A glutamate in a loop, set just after a glycine and an isoleucine, was the most distinctive residue of this site on EJF36_00640, an RNA-binding protein from Bacillaceae. The binder was an antibody Fv.

Target sequence: MSYEKVSQASKIIIGTKQTVKALKHGEVAEVLVAKDANQSLTVKVVSVAKEQNIPVTIVDSMKKLGKVSGIEVGAATVAILR

Starting design: VH: QVQLQESGPGLVAPSQSLSITCTVSGFSISKLAVNWVRQPPGKGLEWLGMIIRGDGTFYNSALKSRLSISKDNSKSQVFLKMNSLHTDDTARYYCARARDDGLAYWGQGTTLTVSS VL: DIVLTQSPASLSASVGETVTITCRASGNYNDFFAWYQQKQGKSPQLLVYSASKLADGVPSRFSGSGSGTQYSLKINSLQPEDFGSYYCQHYYDGSFTFGGGTKLEIK

Co-folded model of the target and the binder:
Amino acid sequence: MSYEKVSQASKIIIGTKQTVKALKHGEVAEVLVAKDANQSLTVKVVSVAKEQNIPVTIVDSMKKLGKVSGIEVGAATVAILR
Amino acid sequence: QVQLQESGPGLVAPSQSLSITCTVSGFSISKLAVNWVRQPPGKGLEWLGMIIRGDGTFYNSALKSRLSISKDNSKSQVFLKMNSLHTDDTARYYCARARDDGLAYWGQGTTLTVSS
Amino acid sequence: DIVLTQSPASLSASVGETVTITCRASGNYNDFFAWYQQKQGKSPQLLVYSASKLADGVPSRFSGSGSGTQYSLKINSLQPEDFGSYYCQHYYDGSFTFGGGTKLEIK
Repeated sequence: MSYEKVSQASKIIIGTKQTVKALKHGEVAEVLVAKDANQSLTVKVVSVAKEQNIPVTIVDSMKKLGKVSGIEVGAATVAILR
Repeated sequence: QVQLQESGPGLVAPSQSLSITCTVSGFSISKLAVNWVRQPPGKGLEWLGMIIRGDGTFYNSALKSRLSISKDNSKSQVFLKMNSLHTDDTARYYCARARDDGLAYWGQGTTLTVSS
Repeated sequence: DIVLTQSPASLSASVGETVTITCRASGNYNDFFAWYQQKQGKSPQLLVYSASKLADGVPSRFSGSGSGTQYSLKINSLQPEDFGSYYCQHYYDGSFTFGGGTKLEIK
């Protein structure tokens, strides 16, 4: 269900750094963060999303998140764009 | 069966632009990312960038001002463009696709020589 | 920006020896770490993914290990077909980074 949202989204951003940038530009509808990621790498994107009242969805697997994003490498953070 | 094949001009003069095409089969580039990697003669591998679905692009930061990656989903083709070529851009250029957290599928590569 | 320091840059060994190649990442990132073999004139081939998992068809004499900032590729009982170049690679945050490579030559 959360993973399906990513696979059906037309525009996404992959990666914590680029997601933070898109959040600051008001481009993000939702952020997904994998709970098996190194949390020191994702804490900033979660903080920025919460400051802007953007939904943050926690998913269980970086591998699944990367797969549904189409990069086929584990992803800690994916953003669905507006 | 996943396949990638690169094609390009072979020889280009300095200061001109490069255009290399990656033609794929066995998967959809509308859903799966394609990566570009190069290797100068006798040297190591250098990742150049990737294009994901929705035409999002990611570039090697050292080369980003000169690179452009685009694609045509209906033709199953990904395009690498590089401007302002130097002789140091002489390399074998590969397209590749990841699977299981590694670049599992590679084309044979195409050689670009930048020379007068 | 991740820097990968791969060592050694070149290595001479005999058939039957065991060798280890190392790769050090500049920071502690997720373990999306891969190893590639490249024979002269050929495309790279994936050996190891996720730091320690063997790609399909790779002989069990290859093994990958490590996490955090330190990763290793071990080749037990070298065979003639194992000579060539080896590259480590890390993925983080939308970018792939390759190590500088190790040329493994017959002694």

Numbering is sequential along each chain. Binder residues are marked VH or VL, and unmarked residues are the target's. At the start, VH gripped the loop around that glutamate, Glu72, and the strand carrying Ile14, while VL reached Thr16, Leu41 and Met62. Each variant was made from the best design so far, called the parent sequence. All structures and outcomes were computed rather than measured, with effects drawn from comparing modelled interfaces.

## Variant 1

Predicted affinity following VL Tyr91→Arg/Asp93→Ser fell far below that of the parent sequence. In CDR-L3, VL Asp93 had hydrogen-bonded to the backbone of Thr16 and Lys17, where a helix begins and exposed NH groups suit a carboxylate. Serine lost those bonds. VL Arg91 bonded to the Gly74 backbone but gave up Ile71. Either loss could have contributed.

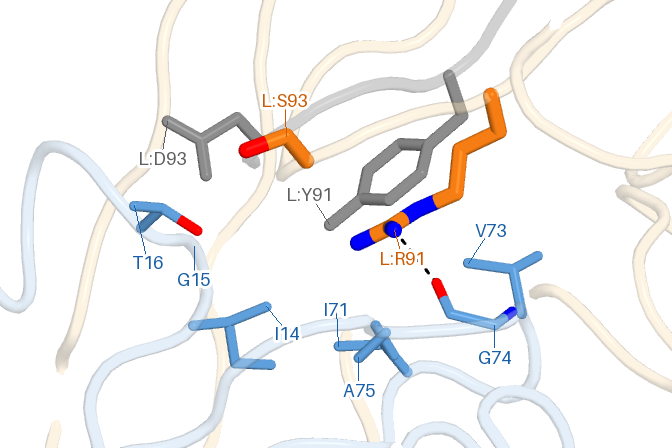
VL Tyr91→Arg/Asp93→Ser near Thr16, Ile71 and Gly74, with old side chains gray, new ones orange and target residues blue. Only one of the repeated predictions is pictured each time, with dashes for its possible hydrogen bonds; the text follows the consensus of the predictions, so the two can differ.

## Variant 2

The VH Leu32→Arg/Phe58→Tyr and VL Gly94→Met variant was predicted to bind more tightly than the parent sequence. VH Arg32 formed a salt bridge with Glu72, and VH Tyr58 added a hydrogen bond to the Ile14 backbone while keeping its ring contacts. VL Met94 lay against the hydrophobic Ile14 and Ile71, where glycine had made no steady contact. Their contributions could not be separated, and all three were carried forward.

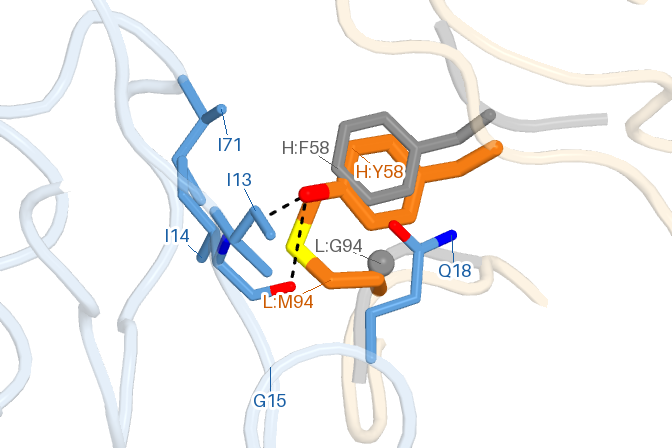
VH Phe58→Tyr and VL Gly94→Met beside Ile14, Gln18 and Ile71.

## Variant 3

Following VH Gly54→Phe/Tyr58→Leu and VL Asn30→Gly, the complex showed impaired binding in the model. VH Phe54 reached Ser10, but VH Leu58 kept only Gln18, losing both the contact and the backbone bond with Ile14. VL Gly30 no longer touched Met62. The shrinking hold on Ile14 was one plausible cause.

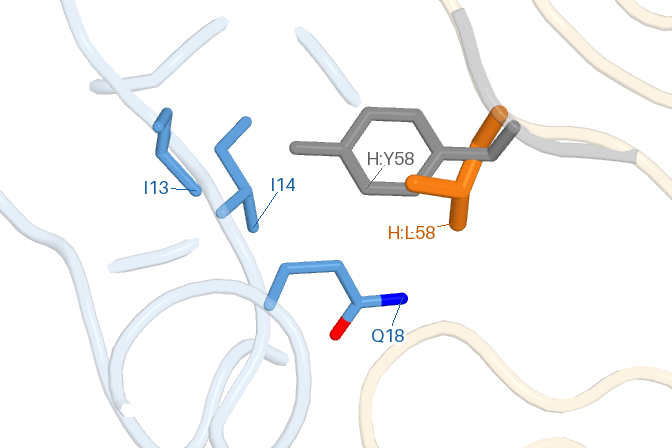
VH Tyr58→Leu with Ile13, Ile14 and Gln18.

## Variant 4

Computed affinity after VH Gly54→Gln/Asp101→Ser and VL Phe32→Leu dropped sharply. In CDR-H3, VH Ser101 kept the main-chain bond to Glu72 but lost Val73 and the bond to the Gly74 backbone. VL Leu32 only grazed Met62 and Gly74, which the ring had covered. A looser grip around Gly74 probably outweighed the new contact between VH Gln54 and Ile12.

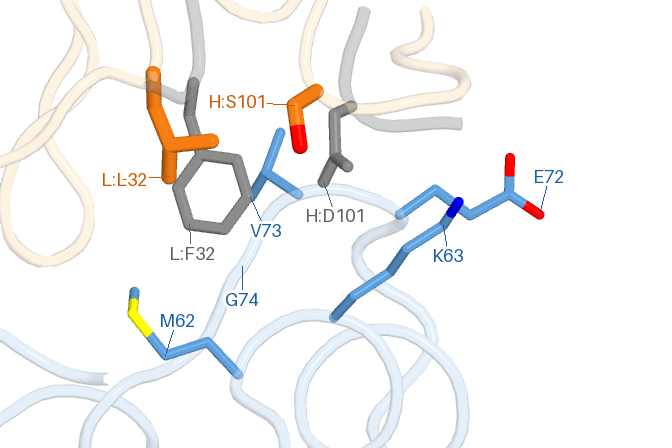
VH Asp101→Ser and VL Phe32→Leu around Met62, Glu72 and Gly74.

## Variant 5

The VH Arg99→Ile and VL Asn28→Tyr/Phe32→Tyr variant was expected to bind far less tightly than the parent sequence. VL Tyr32 traded Met62 for Lys63, and VL Asn30 lost Met62 too, suggesting that the added hydroxyl suited this nonpolar spot poorly. VH position 99 and VL position 28 hardly met the target before or after, so the contacts said little about them.

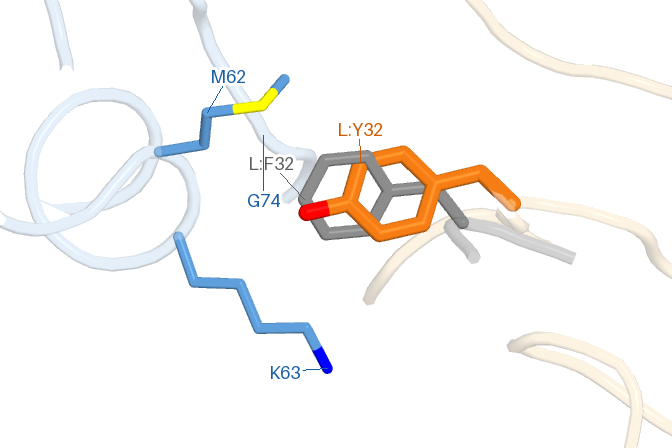
VL Phe32→Tyr with Met62, Lys63 and Gly74.

## Variant 6

With VH Arg32→Lys/Tyr58→Ser, modelled binding was impaired. VH Lys32 preserved the salt bridge to Glu72, whereas the small VH Ser58 lost Ile14 altogether and only brushed Gln18. The missing ring and backbone bond seemed the likelier explanation.

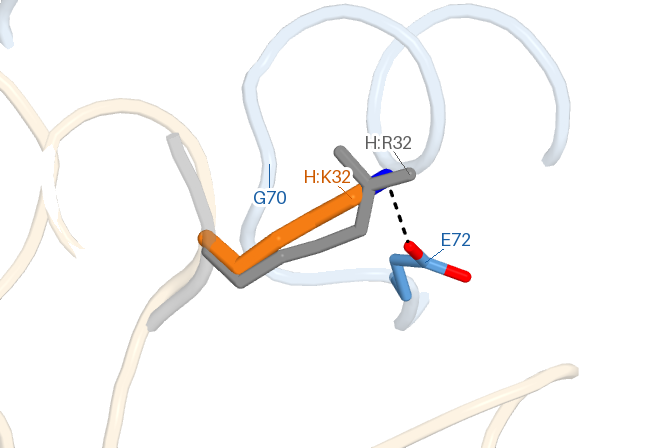
VH Arg32→Lys beside Gly70 and Glu72.

## Variant 7

Predicted affinity following VH Gly54→Asp and VL Tyr92→Met increased over the parent sequence. In CDR-H2, glycine had scarcely reached Ser10. VH Asp54 rested against Lys11 and hydrogen-bonded to it and to the Ile12 backbone, as a short polar side chain can along a strand edge. VL Met92 kept the Leu41 contact. The aspartate made the more visible difference, though it was not tested alone. Both were carried forward.

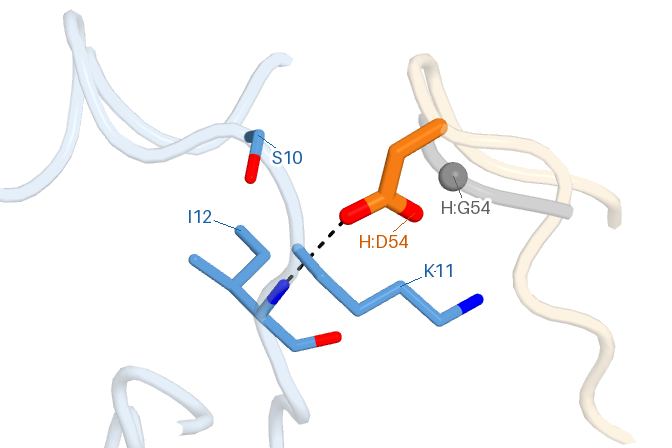
VH Gly54→Asp alongside Ser10, Lys11 and Ile12.

## Variant 8

The VH Gly102→Glu and VL Phe96→Gly variant was predicted to bind much less tightly than the parent sequence. Removing the VL Phe96 ring ended its contact with Val73, and VL Tyr91 lost Gly74. VH Glu102 made only glancing contacts while bringing negative charge toward Glu72. Lost hydrophobic cover and a poorly placed charge may both have mattered.

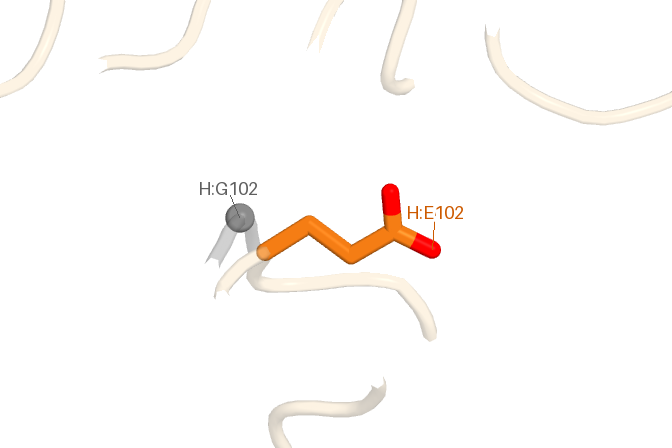
VH Gly102→Glu, with no target residue close enough to be drawn.

## Variant 9

Following VH Asp101→Glu and VL Tyr29→Asn, the complex showed essentially unchanged predicted binding, and the parent sequence was kept. VH Glu101 retained the backbone bonds to Glu72 and Gly74 and also touched Lys63 and Val73. VL Asn29 gave up Leu41. Either acid appeared to serve at VH position 101, although gains and losses could have cancelled.

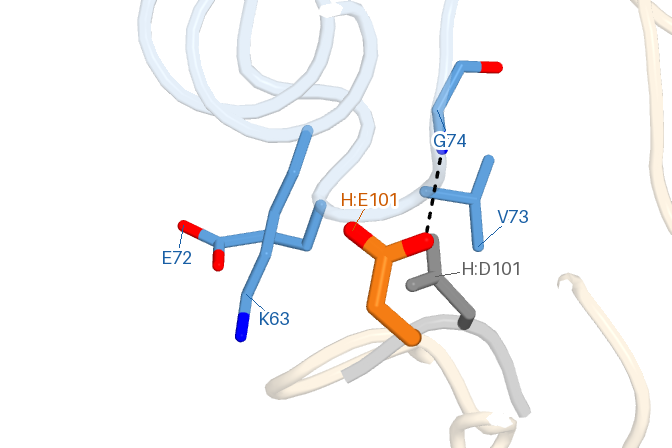
VH Asp101→Glu among Lys63, Glu72, Val73 and Gly74.

## Variant 10

Computed affinity after VH Ile29→Leu/Arg32→Leu/Leu103→Phe increased. The restored VH Leu32 lay against Gly70 and Glu72, and VH Arg53 gained a bond to the Ser69 backbone. Glu72 lost its salt bridges to VH Arg32 and VH Arg97, so these were evidently dispensable. VH Leu29 and VH Phe103 had no steady target contact, and any effect of theirs was presumably indirect. All three were carried forward.

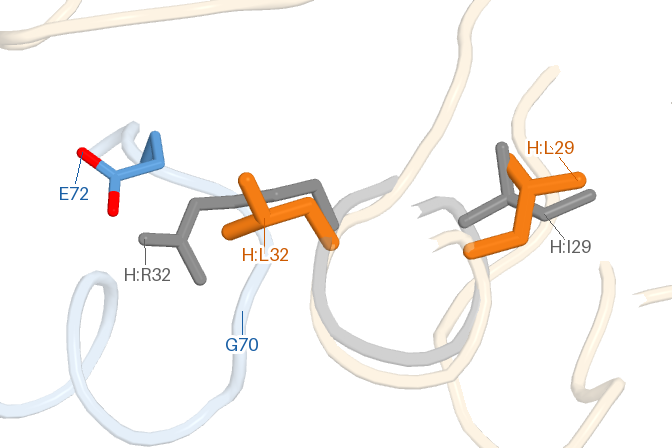
VH Arg32→Leu/Ile29→Leu, shown with Gly70 and Glu72.

## Variant 11

The VH Asp54→Asn/Asp101→Ser variant was expected to bind less tightly than the parent sequence. VH Asn54 still bonded to the Ile12 backbone but lost Lys11, and VH Ser101 again lacked the bond to Gly74. Each replacement removed a carboxylate near a target lysine, so weaker electrostatic attraction may have contributed.

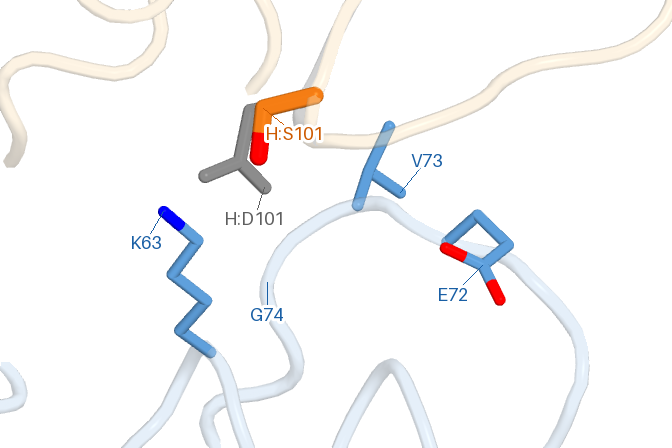
VH Asp101→Ser near Lys63, Glu72 and Gly74.

## Variant 12

With VH Asp54→Phe and VL Met94→Gly, the modelled complex showed impaired binding. VH Phe54 spread across Ala9 to Ile12 but could not make the aspartate's hydrogen bond. VL Gly94 left Ile14 and Ile71 without the methionine's cover. The broader contact of the ring apparently did not repay these losses.

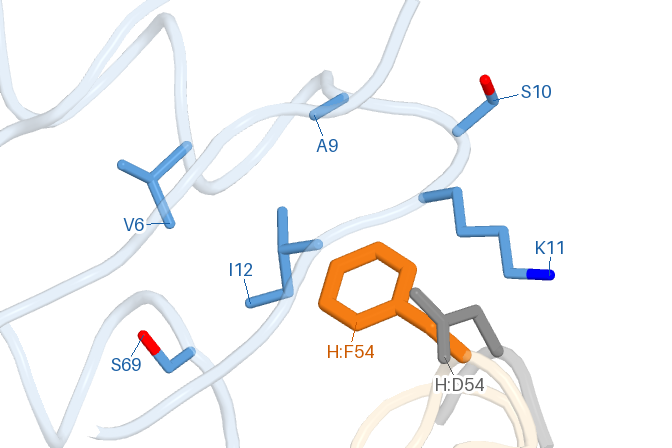
VH Asp54→Phe beside Ala9, Ser10, Lys11 and Ile12.

## Variant 13

Predicted affinity following VH Asp54→Gly/Tyr58→Phe and VL Met94→Gly decreased steeply. These returns to the starting residues removed the bonds to the Ile12 and Ile14 backbone, along with the methionine's contacts on Ile14 and Ile71. VH Phe58 still touched Ile14 and Gln18. The result supported the three parent residues as a group without ranking them.

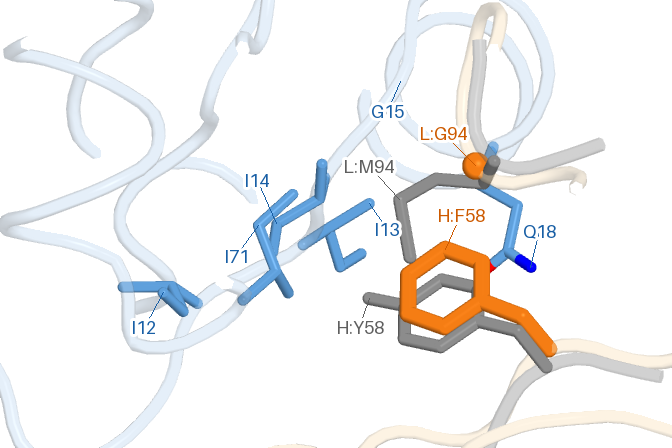
VH Tyr58→Phe and VL Met94→Gly around Ile14, Gln18 and Ile71.

## Variant 14

The VH Tyr58→Trp/Arg99→Leu variant was computed to bind less tightly than the parent sequence. VH Trp58 reproduced the tyrosine's contacts, including the Ile14 backbone bond, and VH position 99 remained marginal to Glu72. Apart from a lost bond between VH Arg53 and Ser69, the contacts offered no explanation.

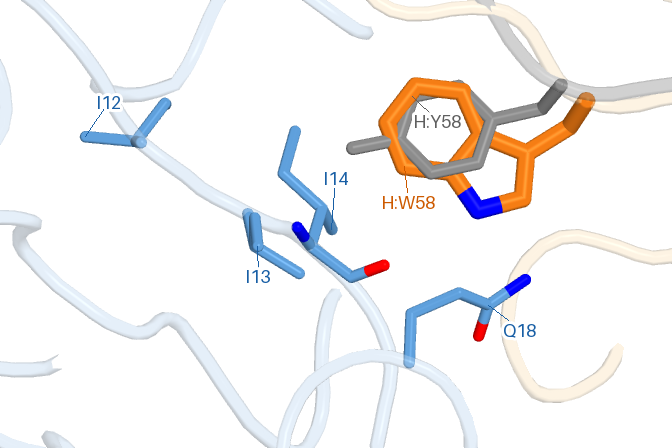
VH Tyr58→Trp with Ile12, Ile14 and Gln18.

## Variant 15

Following VH Ser30→Thr and VL Tyr29→Val/Tyr91→Val, predicted binding was about the same, and the parent sequence stayed. VH position 30 and VL position 29 had no steady target contact in either form. VL Val91 kept Val73 but lost Gly74 and its backbone bond. New contacts, including a salt bridge from VH Asp101 to Lys63, may have compensated.

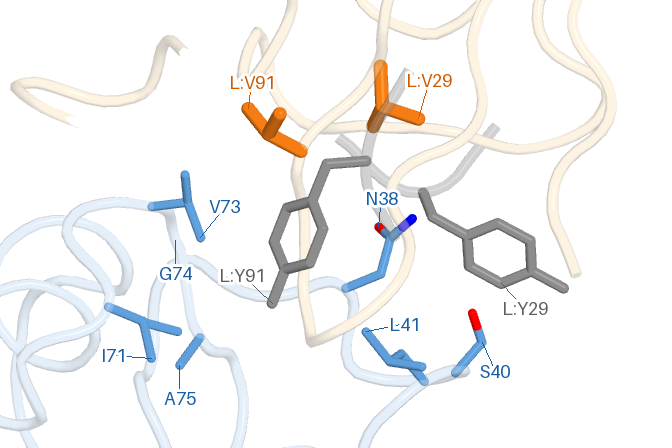
VL Tyr91→Val/Tyr29→Val, shown with Leu41, Val73 and Gly74.

## Variant 16

Computed affinity after VH Ala33→Tyr and VL Asp93→Tyr fell greatly, and the model could not place the binder reliably. In the parent sequence, VH Ala33 sat against Ile71 with a main-chain bond to Gly70, and VL Asp93 bonded to the Thr16 and Lys17 backbone. Bulky rings might have disrupted either site, but the uncertain structure could not show which.

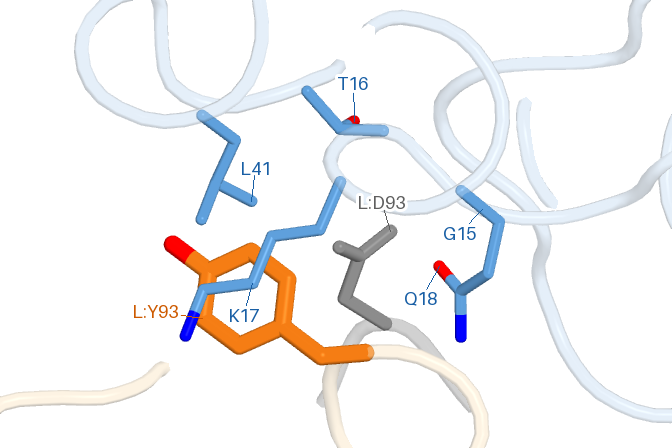
VL Asp93→Tyr near Gly15, Thr16, Lys17 and Leu41.

## Variant 17

The VL Tyr29→His/Asn30→Ser variant was predicted to bind about as tightly as the parent sequence, which was retained. VL His29 just grazed Asn38, and VL Ser30 gave up Met62. This part of CDR-L1 appeared to contribute little.

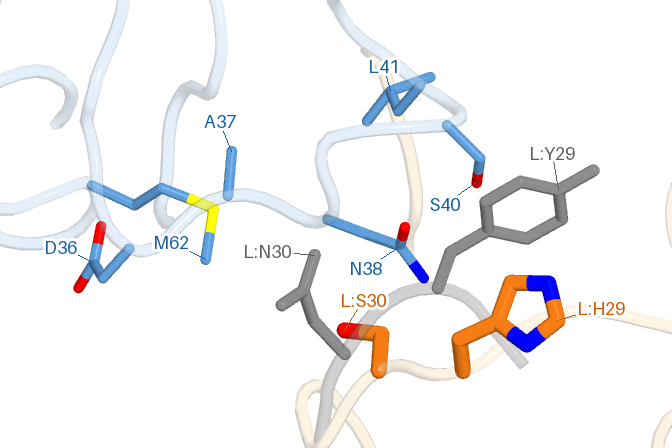
VL Tyr29→His/Asn30→Ser, shown with Asn38, Leu41 and Met62.

## What the predictions favored

Variant 10 was the best design overall, with a confidently modelled interface and far better predicted binding than the start. It carried VH Ile29→Leu/Gly54→Asp/Phe58→Tyr/Leu103→Phe and VL Tyr92→Met/Gly94→Met.

Final design: VH: QVQLQESGPGLVAPSQSLSITCTVSGFSLSKLAVNWVRQPPGKGLEWLGMIIRDDGTYYNSALKSRLSISKDNSKSQVFLKMNSLHTDDTARYYCARARDDGFAYWGQGTTLTVSS VL: DIVLTQSPASLSASVGETVTITCRASGNYNDFFAWYQQKQGKSPQLLVYSASKLADGVPSRFSGSGSGTQYSLKINSLQPEDFGSYYCQHYMDMSFTFGGGTKLEIK

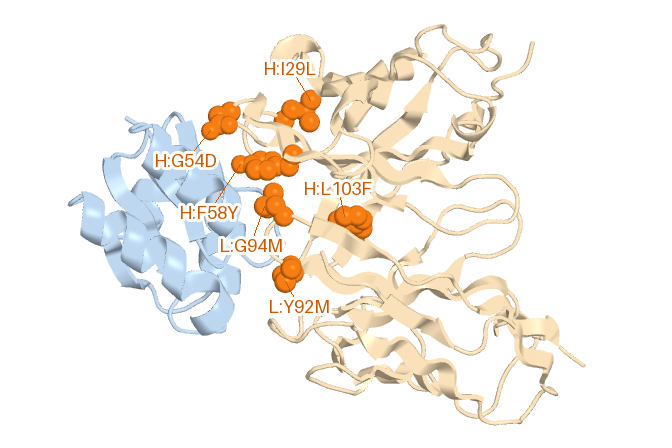
The whole final complex, with the target pale blue, the binder pale orange and side chains that differ from the start as orange spheres.

The predictions favored hydrogen bonds to the target's exposed backbone: VH Asp54 to Ile12, VH Tyr58 to Ile14, VL Asp93 to Thr16 and Lys17, and an acid at VH position 101 to Gly74. VH Arg53, never replaced, bonded to the backbone at Val6, Ala9, Val68 and Ser69. Between these anchors, they favored hydrophobic cover: VL Met94 on Ile14 and Ile71, VL Phe96 on Val73, VL Phe32 on Met62, and a small VH Ala33 against Ile71. Glu72 needed no salt bridge, with leucine serving at VH position 32. VL positions 29 and 30 tolerated several residues, and VL position 91 accepted valine.

Since replacements came in groups, the warnings rested on inference. The predictions argued against removing the anchoring carboxylates, shrinking VH Tyr58, or putting glycine at VL positions 94 or 96. Changes to VH Arg99 or VL Phe32, bulk at VH positions 33 or 54, arginine at VL position 91 and glutamate at VH position 102 appeared only in variants with weaker predicted binding.